The target is the bacterial small ribosomal subunit protein bS20.

Target sequence: MPHHKAYKKSMRKDARARQENRAYRSQMRSIVRKVRESRTQAEGQEVLRQAVSILDHLASKGVIHRNNASNHKSKLSQYVAKLPA

Starting nanobody, numbered sequentially along the chain: QVQLQESGGGLVQAGGSLRLSCAASGSISSAIYVGWYRQAPGKEREQVAGIDIVGSTYYADSVKGRFTISRDNDTVYLQMNSLKPEDTAVYYCAADFPDPRRPGGFVRYWGQGTQVTVSS

Modelled complex:
Amino acid sequence: MPHHKAYKKSMRKDARARQENRAYRSQMRSIVRKVRESRTQAEGQEVLRQAVSILDHLASKGVIHRNNASNHKSKLSQYVAKLPA
Amino acid sequence: QVQLQESGGGLVQAGGSLRLSCAASGSISSAIYVGWYRQAPGKEREQVAGIDIVGSTYYADSVKGRFTISRDNDTVYLQMNSLKPEDTAVYYCAADFPDPRRPGGFVRYWGQGTQVTVSS
């Protein structure tokens, strides 16, 4: 049964993906919190640069899709743009 | 290019502690992510801890509460407490740096590994 082998391999990949998703959720939550804790545009822009690097890193590892990373970058950038000088 | 050097491994009795260090030939501060991995004989390499450039951490379930990862500008550390014989492995650090030739890309460098042996 060729689909039995593919199914079993897919189940092992799914388990690793779930474990990686838990790790990525913690990382994402932390960077979103740091951006939201920023008080000024200067502070927010520095944290935003770090957040962009983290999102690019997650996309480069295949943990998140590039479109997902772009969506998060856009939302965080809009938040920082509204911070006081 | 970047060279990583682990230190702090050795032989310790069960229940003991070790502190591993990972230093880069340059500064580790530009690494977007640093992880600690281990590989016991006959097993796949597994990640035990990681830390990103803003200090967010990850731990494998098997080491939560016992291991602590931290970083400064020059060094990434792994504090290992309450060690068990099943923690015996070669421990590796790996660090991901931005690739200046590929926007949004990264390069991973590995250390040579340090042996940790926990005796009962």

All structures and binding effects described here are computed predictions, and none is an experimental measurement.

The first mutant changes binder aspartate 52 to threonine in CDR2 and is predicted to impair binding severely. In the starting design, which serves as the reference, Asp52 lies against target Gln27 and hydrogen-bonds to it. The mutant has no reliable placement on the target, perhaps because a neutral, branched threonine cannot reproduce the carboxylate's bond.

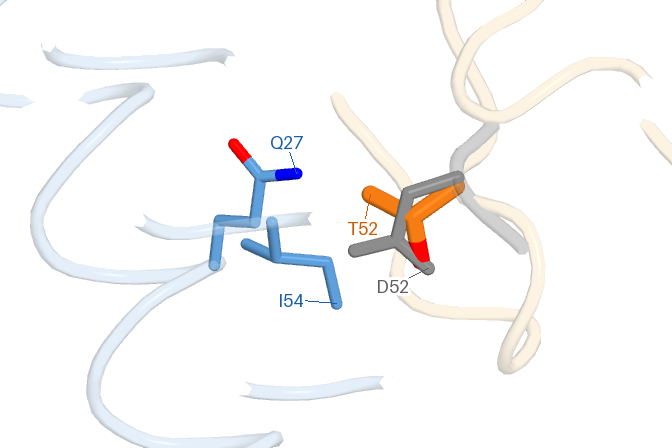
Aspartate 52 (old side chain, gray) to threonine (new, orange), overlaid on the reference pose, with target Gln27 and Ile54 in blue. These views use one predicted model apiece and draw its polar contacts as dashes; the text follows the consensus of the predictions, so the two can differ.

With aspartate 96 to asparagine and phenylalanine 106 to tryptophan, both in the binder's CDR3, predicted binding is much weaker. Both original residues touch target His57: Asp96 hydrogen-bonds to it, while Phe106 also reaches target Asp56. No dependable complex emerges, and the lost charge cannot be separated from the larger ring as a cause.

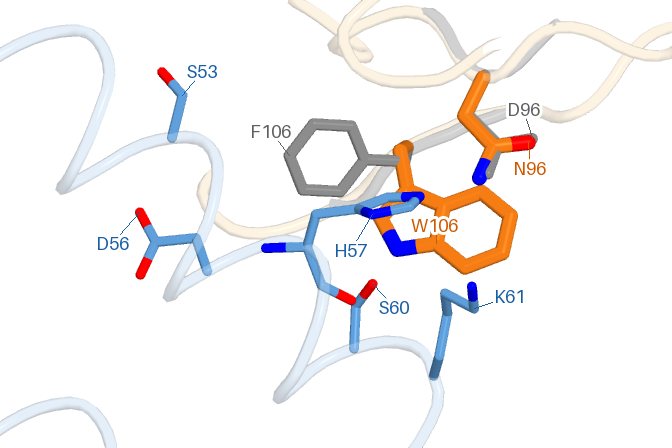
Aspartate 96 to asparagine and phenylalanine 106 to tryptophan, overlaid on the reference pose near target Asp56 and His57.

Changing binder serine 56 to glutamine in CDR2 comes out behind in the prediction. The serine only grazes target Gln27 and Ser30, and the mutant's position is uncertain. A long, flexible side chain may be hard to accommodate so close to this helix.

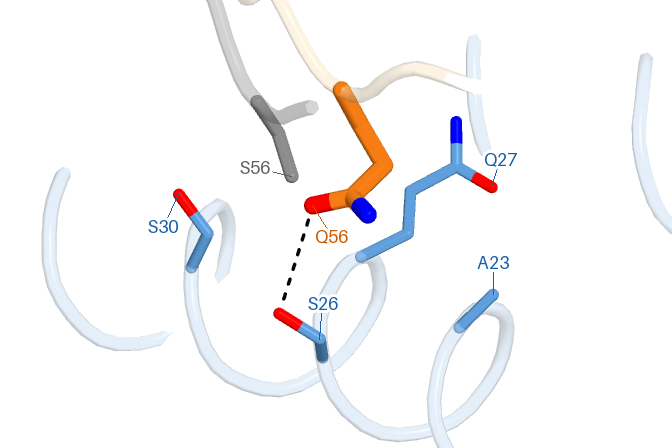
Serine 56 to glutamine, with target Ala23, Ser26, Gln27 and Ser30.

Combining isoleucine 32 to threonine with phenylalanine 106 to leucine is predicted to impair binding greatly. Binder Ile32, in CDR1, rests on target Ser53, Ile54 and His57, sharing the histidine with binder Phe106. The mutant is not placed convincingly; added polarity at 32, the missing ring at 106, or both could be responsible.

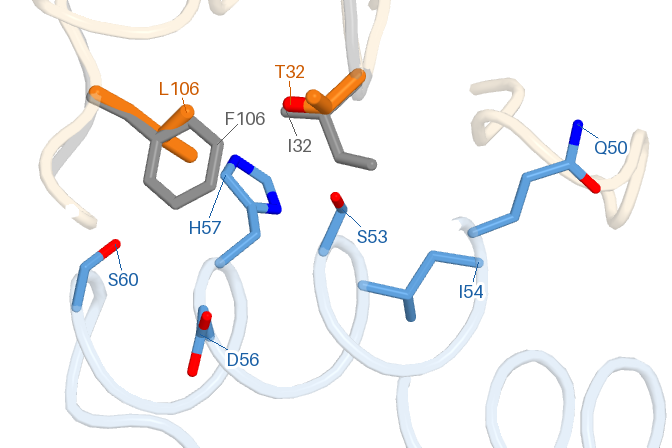
Isoleucine 32 to threonine and phenylalanine 106 to leucine, overlaid on the reference pose near target Ser53, Ile54, Asp56 and His57.

Phenylalanine 106 to leucine alone comes out far behind in the prediction. This mutation is thus enough to leave the complex poorly defined. Leucine remains hydrophobic, which suggests that the flat phenyl ring matters for lying against target Asp56 and His57.

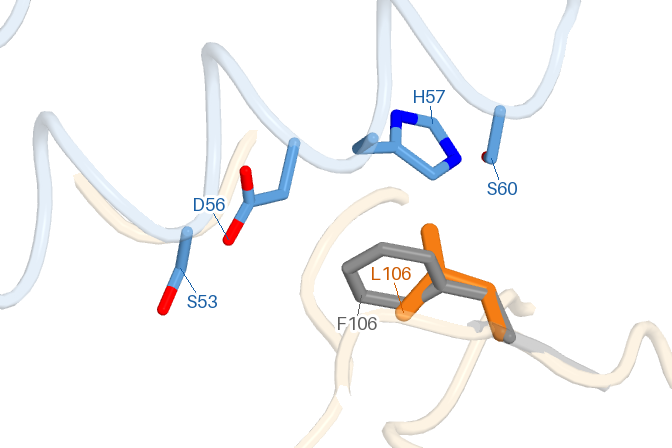
Phenylalanine 106 to leucine, overlaid on the reference pose near target Asp56 and His57.

When serine 56 to tyrosine accompanies phenylalanine 106 to leucine, predicted binding is far weaker than for the reference. No clear binding mode appears, so an aromatic ring near target Gln27 and Ser30 does not compensate for the one removed from CDR3. The tyrosine's own effect is unresolved.

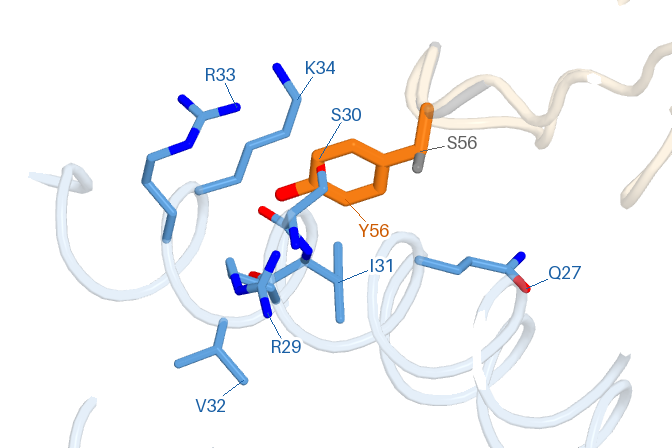
Serine 56 to tyrosine, overlaid on the reference pose near target Gln27, Ser30, Ile31 and Lys34.

Binder aspartate 96 to glutamate is predicted to impair binding. The charge is retained, yet the mutant cannot be positioned with confidence. The extra methylene plausibly moves the carboxylate away from the spot where Asp96 hydrogen-bonds to target His57.

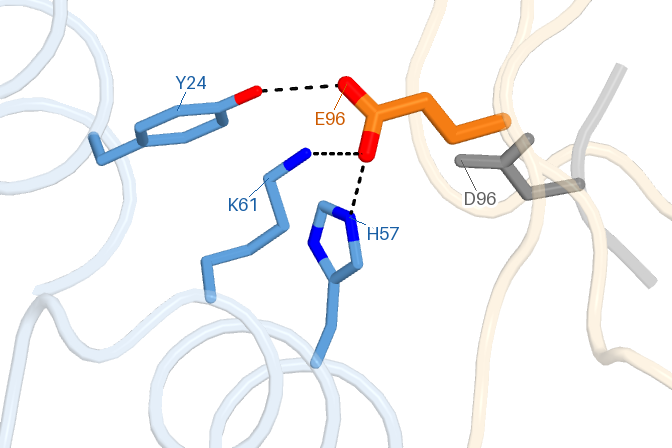
Aspartate 96 to glutamate, with target Tyr24, His57 and Lys61.

Binder valine 54 to leucine, in CDR2, is predicted to improve binding greatly. Valine sits among target Ile31, Lys34, Gln50 and Ile54. Leucine keeps the packing against Ile31, Gln50 and Ile54, reaches target Ala51, and makes a backbone hydrogen bond with Lys34. Its longer hydrophobic side chain probably fills the space between the two target helices more fully. Nearby, binder Asp52 shifts its packing from target Gln27 to target Ile54 while keeping its hydrogen bond. This mutant becomes the reference.

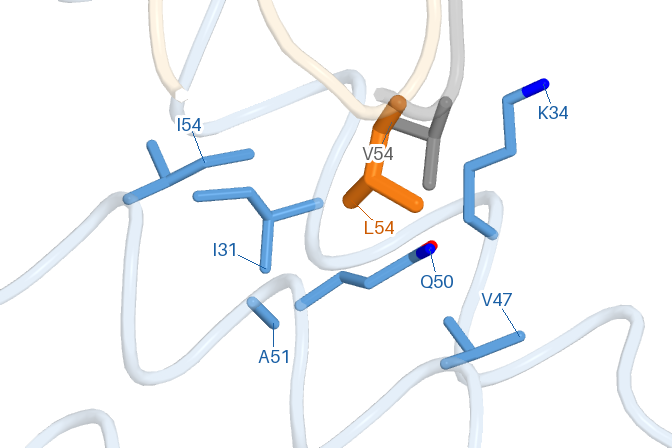
Valine 54 to leucine, with target Ile31, Lys34, Gln50, Ala51 and Ile54.

The CDR3 pair glycine 104 to lysine and phenylalanine 106 to methionine comes out far behind in the prediction. Binder Gly104 only brushes target Asp56 and Ser60, and although lysine could in principle pair with that aspartate, no reliable complex results. Losing either glycine's backbone freedom or the ring against target His57 might explain this.

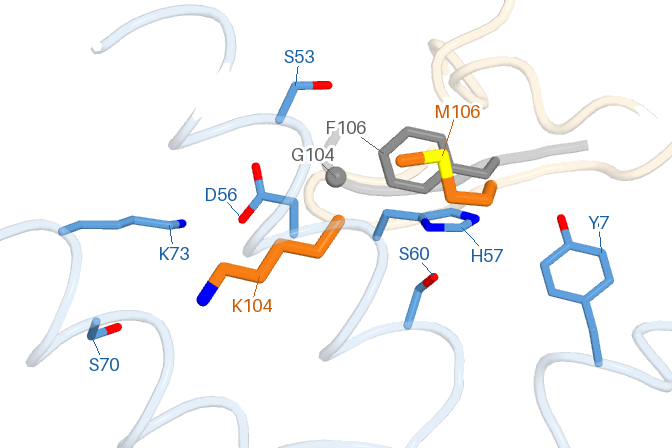
Glycine 104 to lysine and phenylalanine 106 to methionine, overlaid on the reference pose near target Asp56, His57 and Ser60.

For binder isoleucine 32 to valine, predicted binding is much weaker. The nanobody docks differently, with residue 32 leaving target Ser53, Ile54 and His57 for target Val63. The contacts do not explain why removing one methyl group has so large an effect in this sequence.

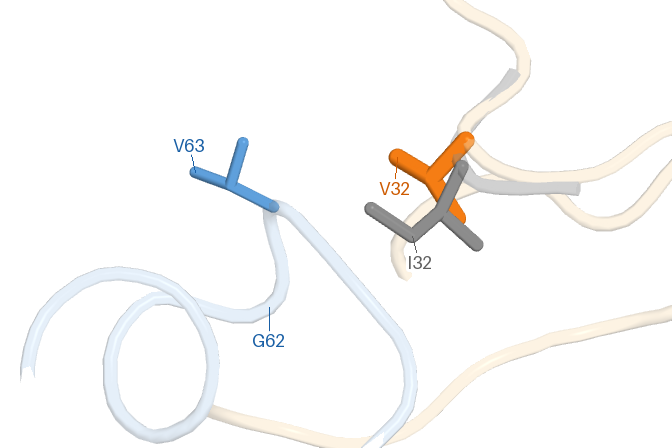
Isoleucine 32 to valine, with the reference binder overlaid on the mutant's pose near target Gly62 and Val63.

Changing binder isoleucine 32 to leucine is predicted to impair binding sharply. The packing on target Ser53, Ile54 and His57 gives way to an uncertain placement. Because the two side chains are isomers, the position of the branch seems more relevant here than size.

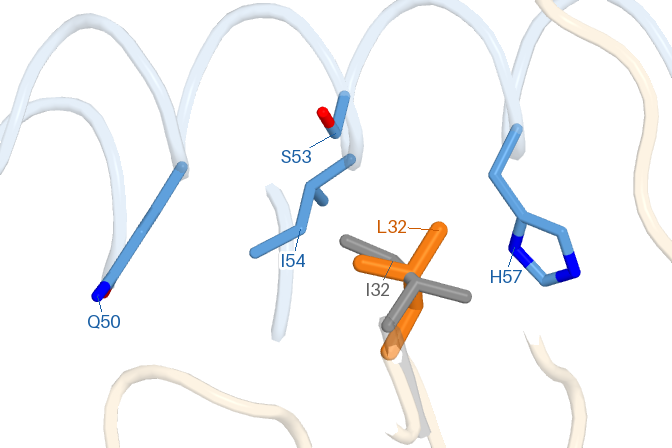
Isoleucine 32 to leucine, with target Gln50, Ser53, Ile54 and His57.

A mutant carrying leucine 54 to valine and serine 56 to asparagine comes out far behind in the prediction. Binder Asn56 leans on target Ser30, but Val54 lacks leucine's contact with target Ala51 and the backbone bond with target Lys34. Binder Ile53 also loses target Gln50, and binder Asp52 packs against target Gln27 again instead of Ile54. Given the earlier result at binder position 54, the reversion is the likely cause, though asparagine may contribute.

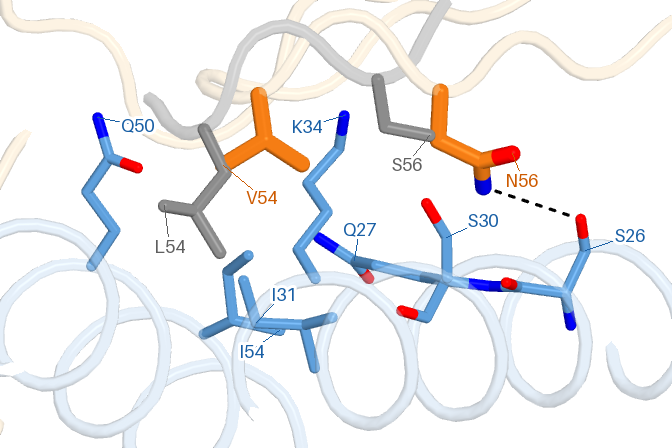
Leucine 54 to valine and serine 56 to asparagine, with target Ser30, Ile31, Lys34, Gln50 and Ile54.

With binder serine 56 to threonine, predicted binding is stronger. Where serine merely skims target Ser26, Gln27 and Ser30, threonine settles against them and hydrogen-bonds to Ser30. Binder Tyr58 also gains contact with target Gln19. The added methyl group probably fills a small gap and orients the hydroxyl, without glutamine's length. This mutant, carrying Leu54 and Thr56, becomes the reference.

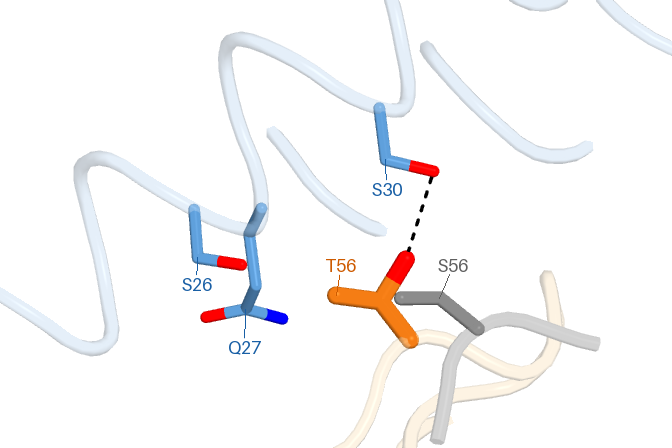
Serine 56 to threonine, with target Ser26, Gln27 and Ser30.

Pairing isoleucine 32 to valine with isoleucine 53 to valine comes out ahead in the prediction. Binder Val32 still lies on target Ser53, Ile54 and His57, and binder Val53 on target Gln50 and Ile54, so the contacts offer no explanation. Val32 fared badly before Thr56 and Val53 were present, which suggests that its effect depends on the surrounding sequence. Neither valine can be credited separately, and both pass into the reference.

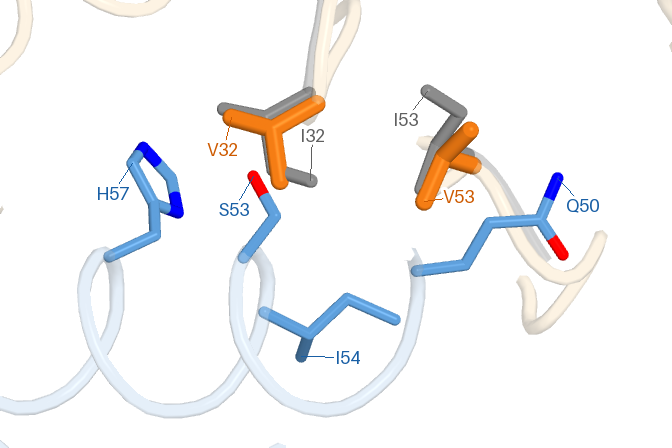
Isoleucine 32 to valine and isoleucine 53 to valine, with target Gln50, Ser53, Ile54 and His57.

Predicted binding is far weaker after changing binder aspartate 52 to proline. Asp52 hydrogen-bonds to target Gln27 and touches target Ile54, whereas the mutant finds no convincing position. Proline's side chain cannot form that bond, and its ring may also distort CDR2.

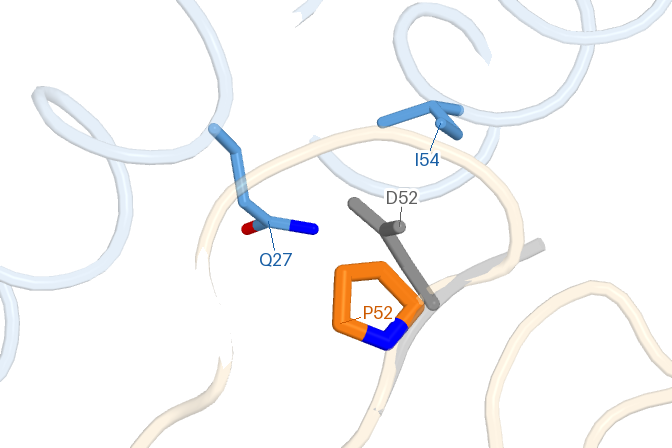
Aspartate 52 to proline, overlaid on the reference pose near target Gln27 and Ile54.

Binder valine 32 to tryptophan is predicted to impair binding severely. Valine fits against target Ser53, Ile54 and His57, while the mutant complex is poorly defined. The indole ring is probably too bulky for this close approach to the helix.

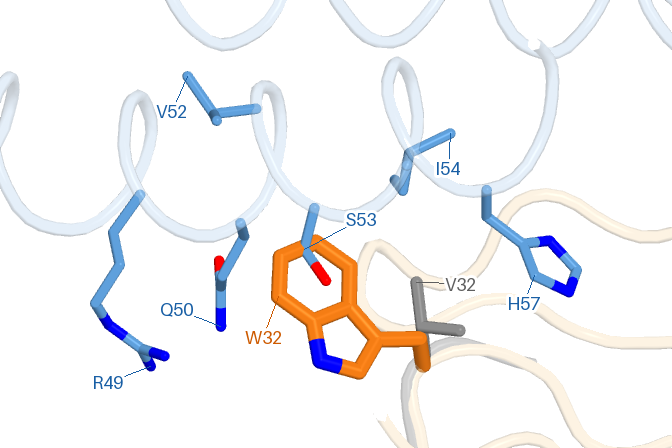
Valine 32 to tryptophan, overlaid on the reference pose near target Gln50, Ser53, Ile54 and His57.

The best design overall combines isoleucine 32 to valine, isoleucine 53 to valine, valine 54 to leucine and serine 56 to threonine. Its predicted binding is far stronger than that of the starting nanobody, and its interface is modelled with confidence.

Final sequence: QVQLQESGGGLVQAGGSLRLSCAASGSISSAVYVGWYRQAPGKEREQVAGIDVLGTTYYADSVKGRFTISRDNDTVYLQMNSLKPEDTAVYYCAADFPDPRRPGGFVRYWGQGTQVTVSS

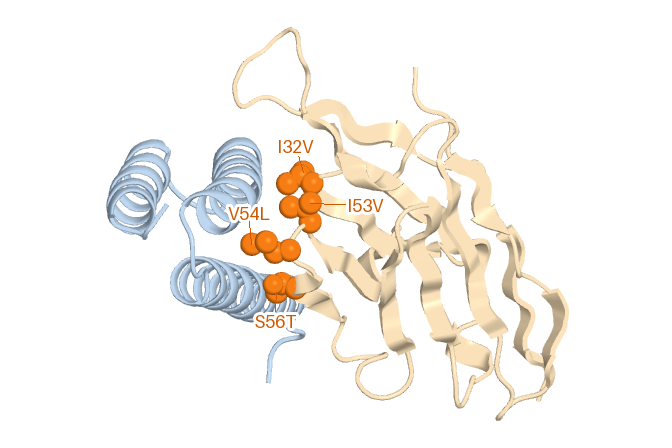
The final complex, with the target pale blue, the binder pale orange and side chains that differ from the start as orange spheres.

On this helical target, the predictions favor closely fitted aliphatic side chains around target Ile54. Leucine at binder position 54 gives the clearest gain, reaching across to target Ile31 and Lys34. Positions 32 and 53 suit hydrophobic residues branched at the beta carbon, with Val32 favored only in the design that also has Val53 and Thr56.

Around this core, the predictions favor short polar side chains: binder Asp52 for target Gln27, binder Thr56 for target Ser30, and binder Asp96 for target His57. The rings of binder Tyr33 and Phe106 lie against that same histidine. In the final model, binder Tyr58 and the Tyr59 backbone also hydrogen-bond to target Gln19, and framework Glu44 and Asp61 form salt bridges with target Arg16 and Arg22 respectively, although no mutant tests these contacts.

In the binder, the predictions argue against threonine or proline at 52, glutamate at 96, glutamine at 56, leucine or tryptophan at 32, and leucine at 106; every other mutant lacking Phe106 also falls far behind. Preserving charge or hydrophobicity appears insufficient here unless side-chain length and shape also fit.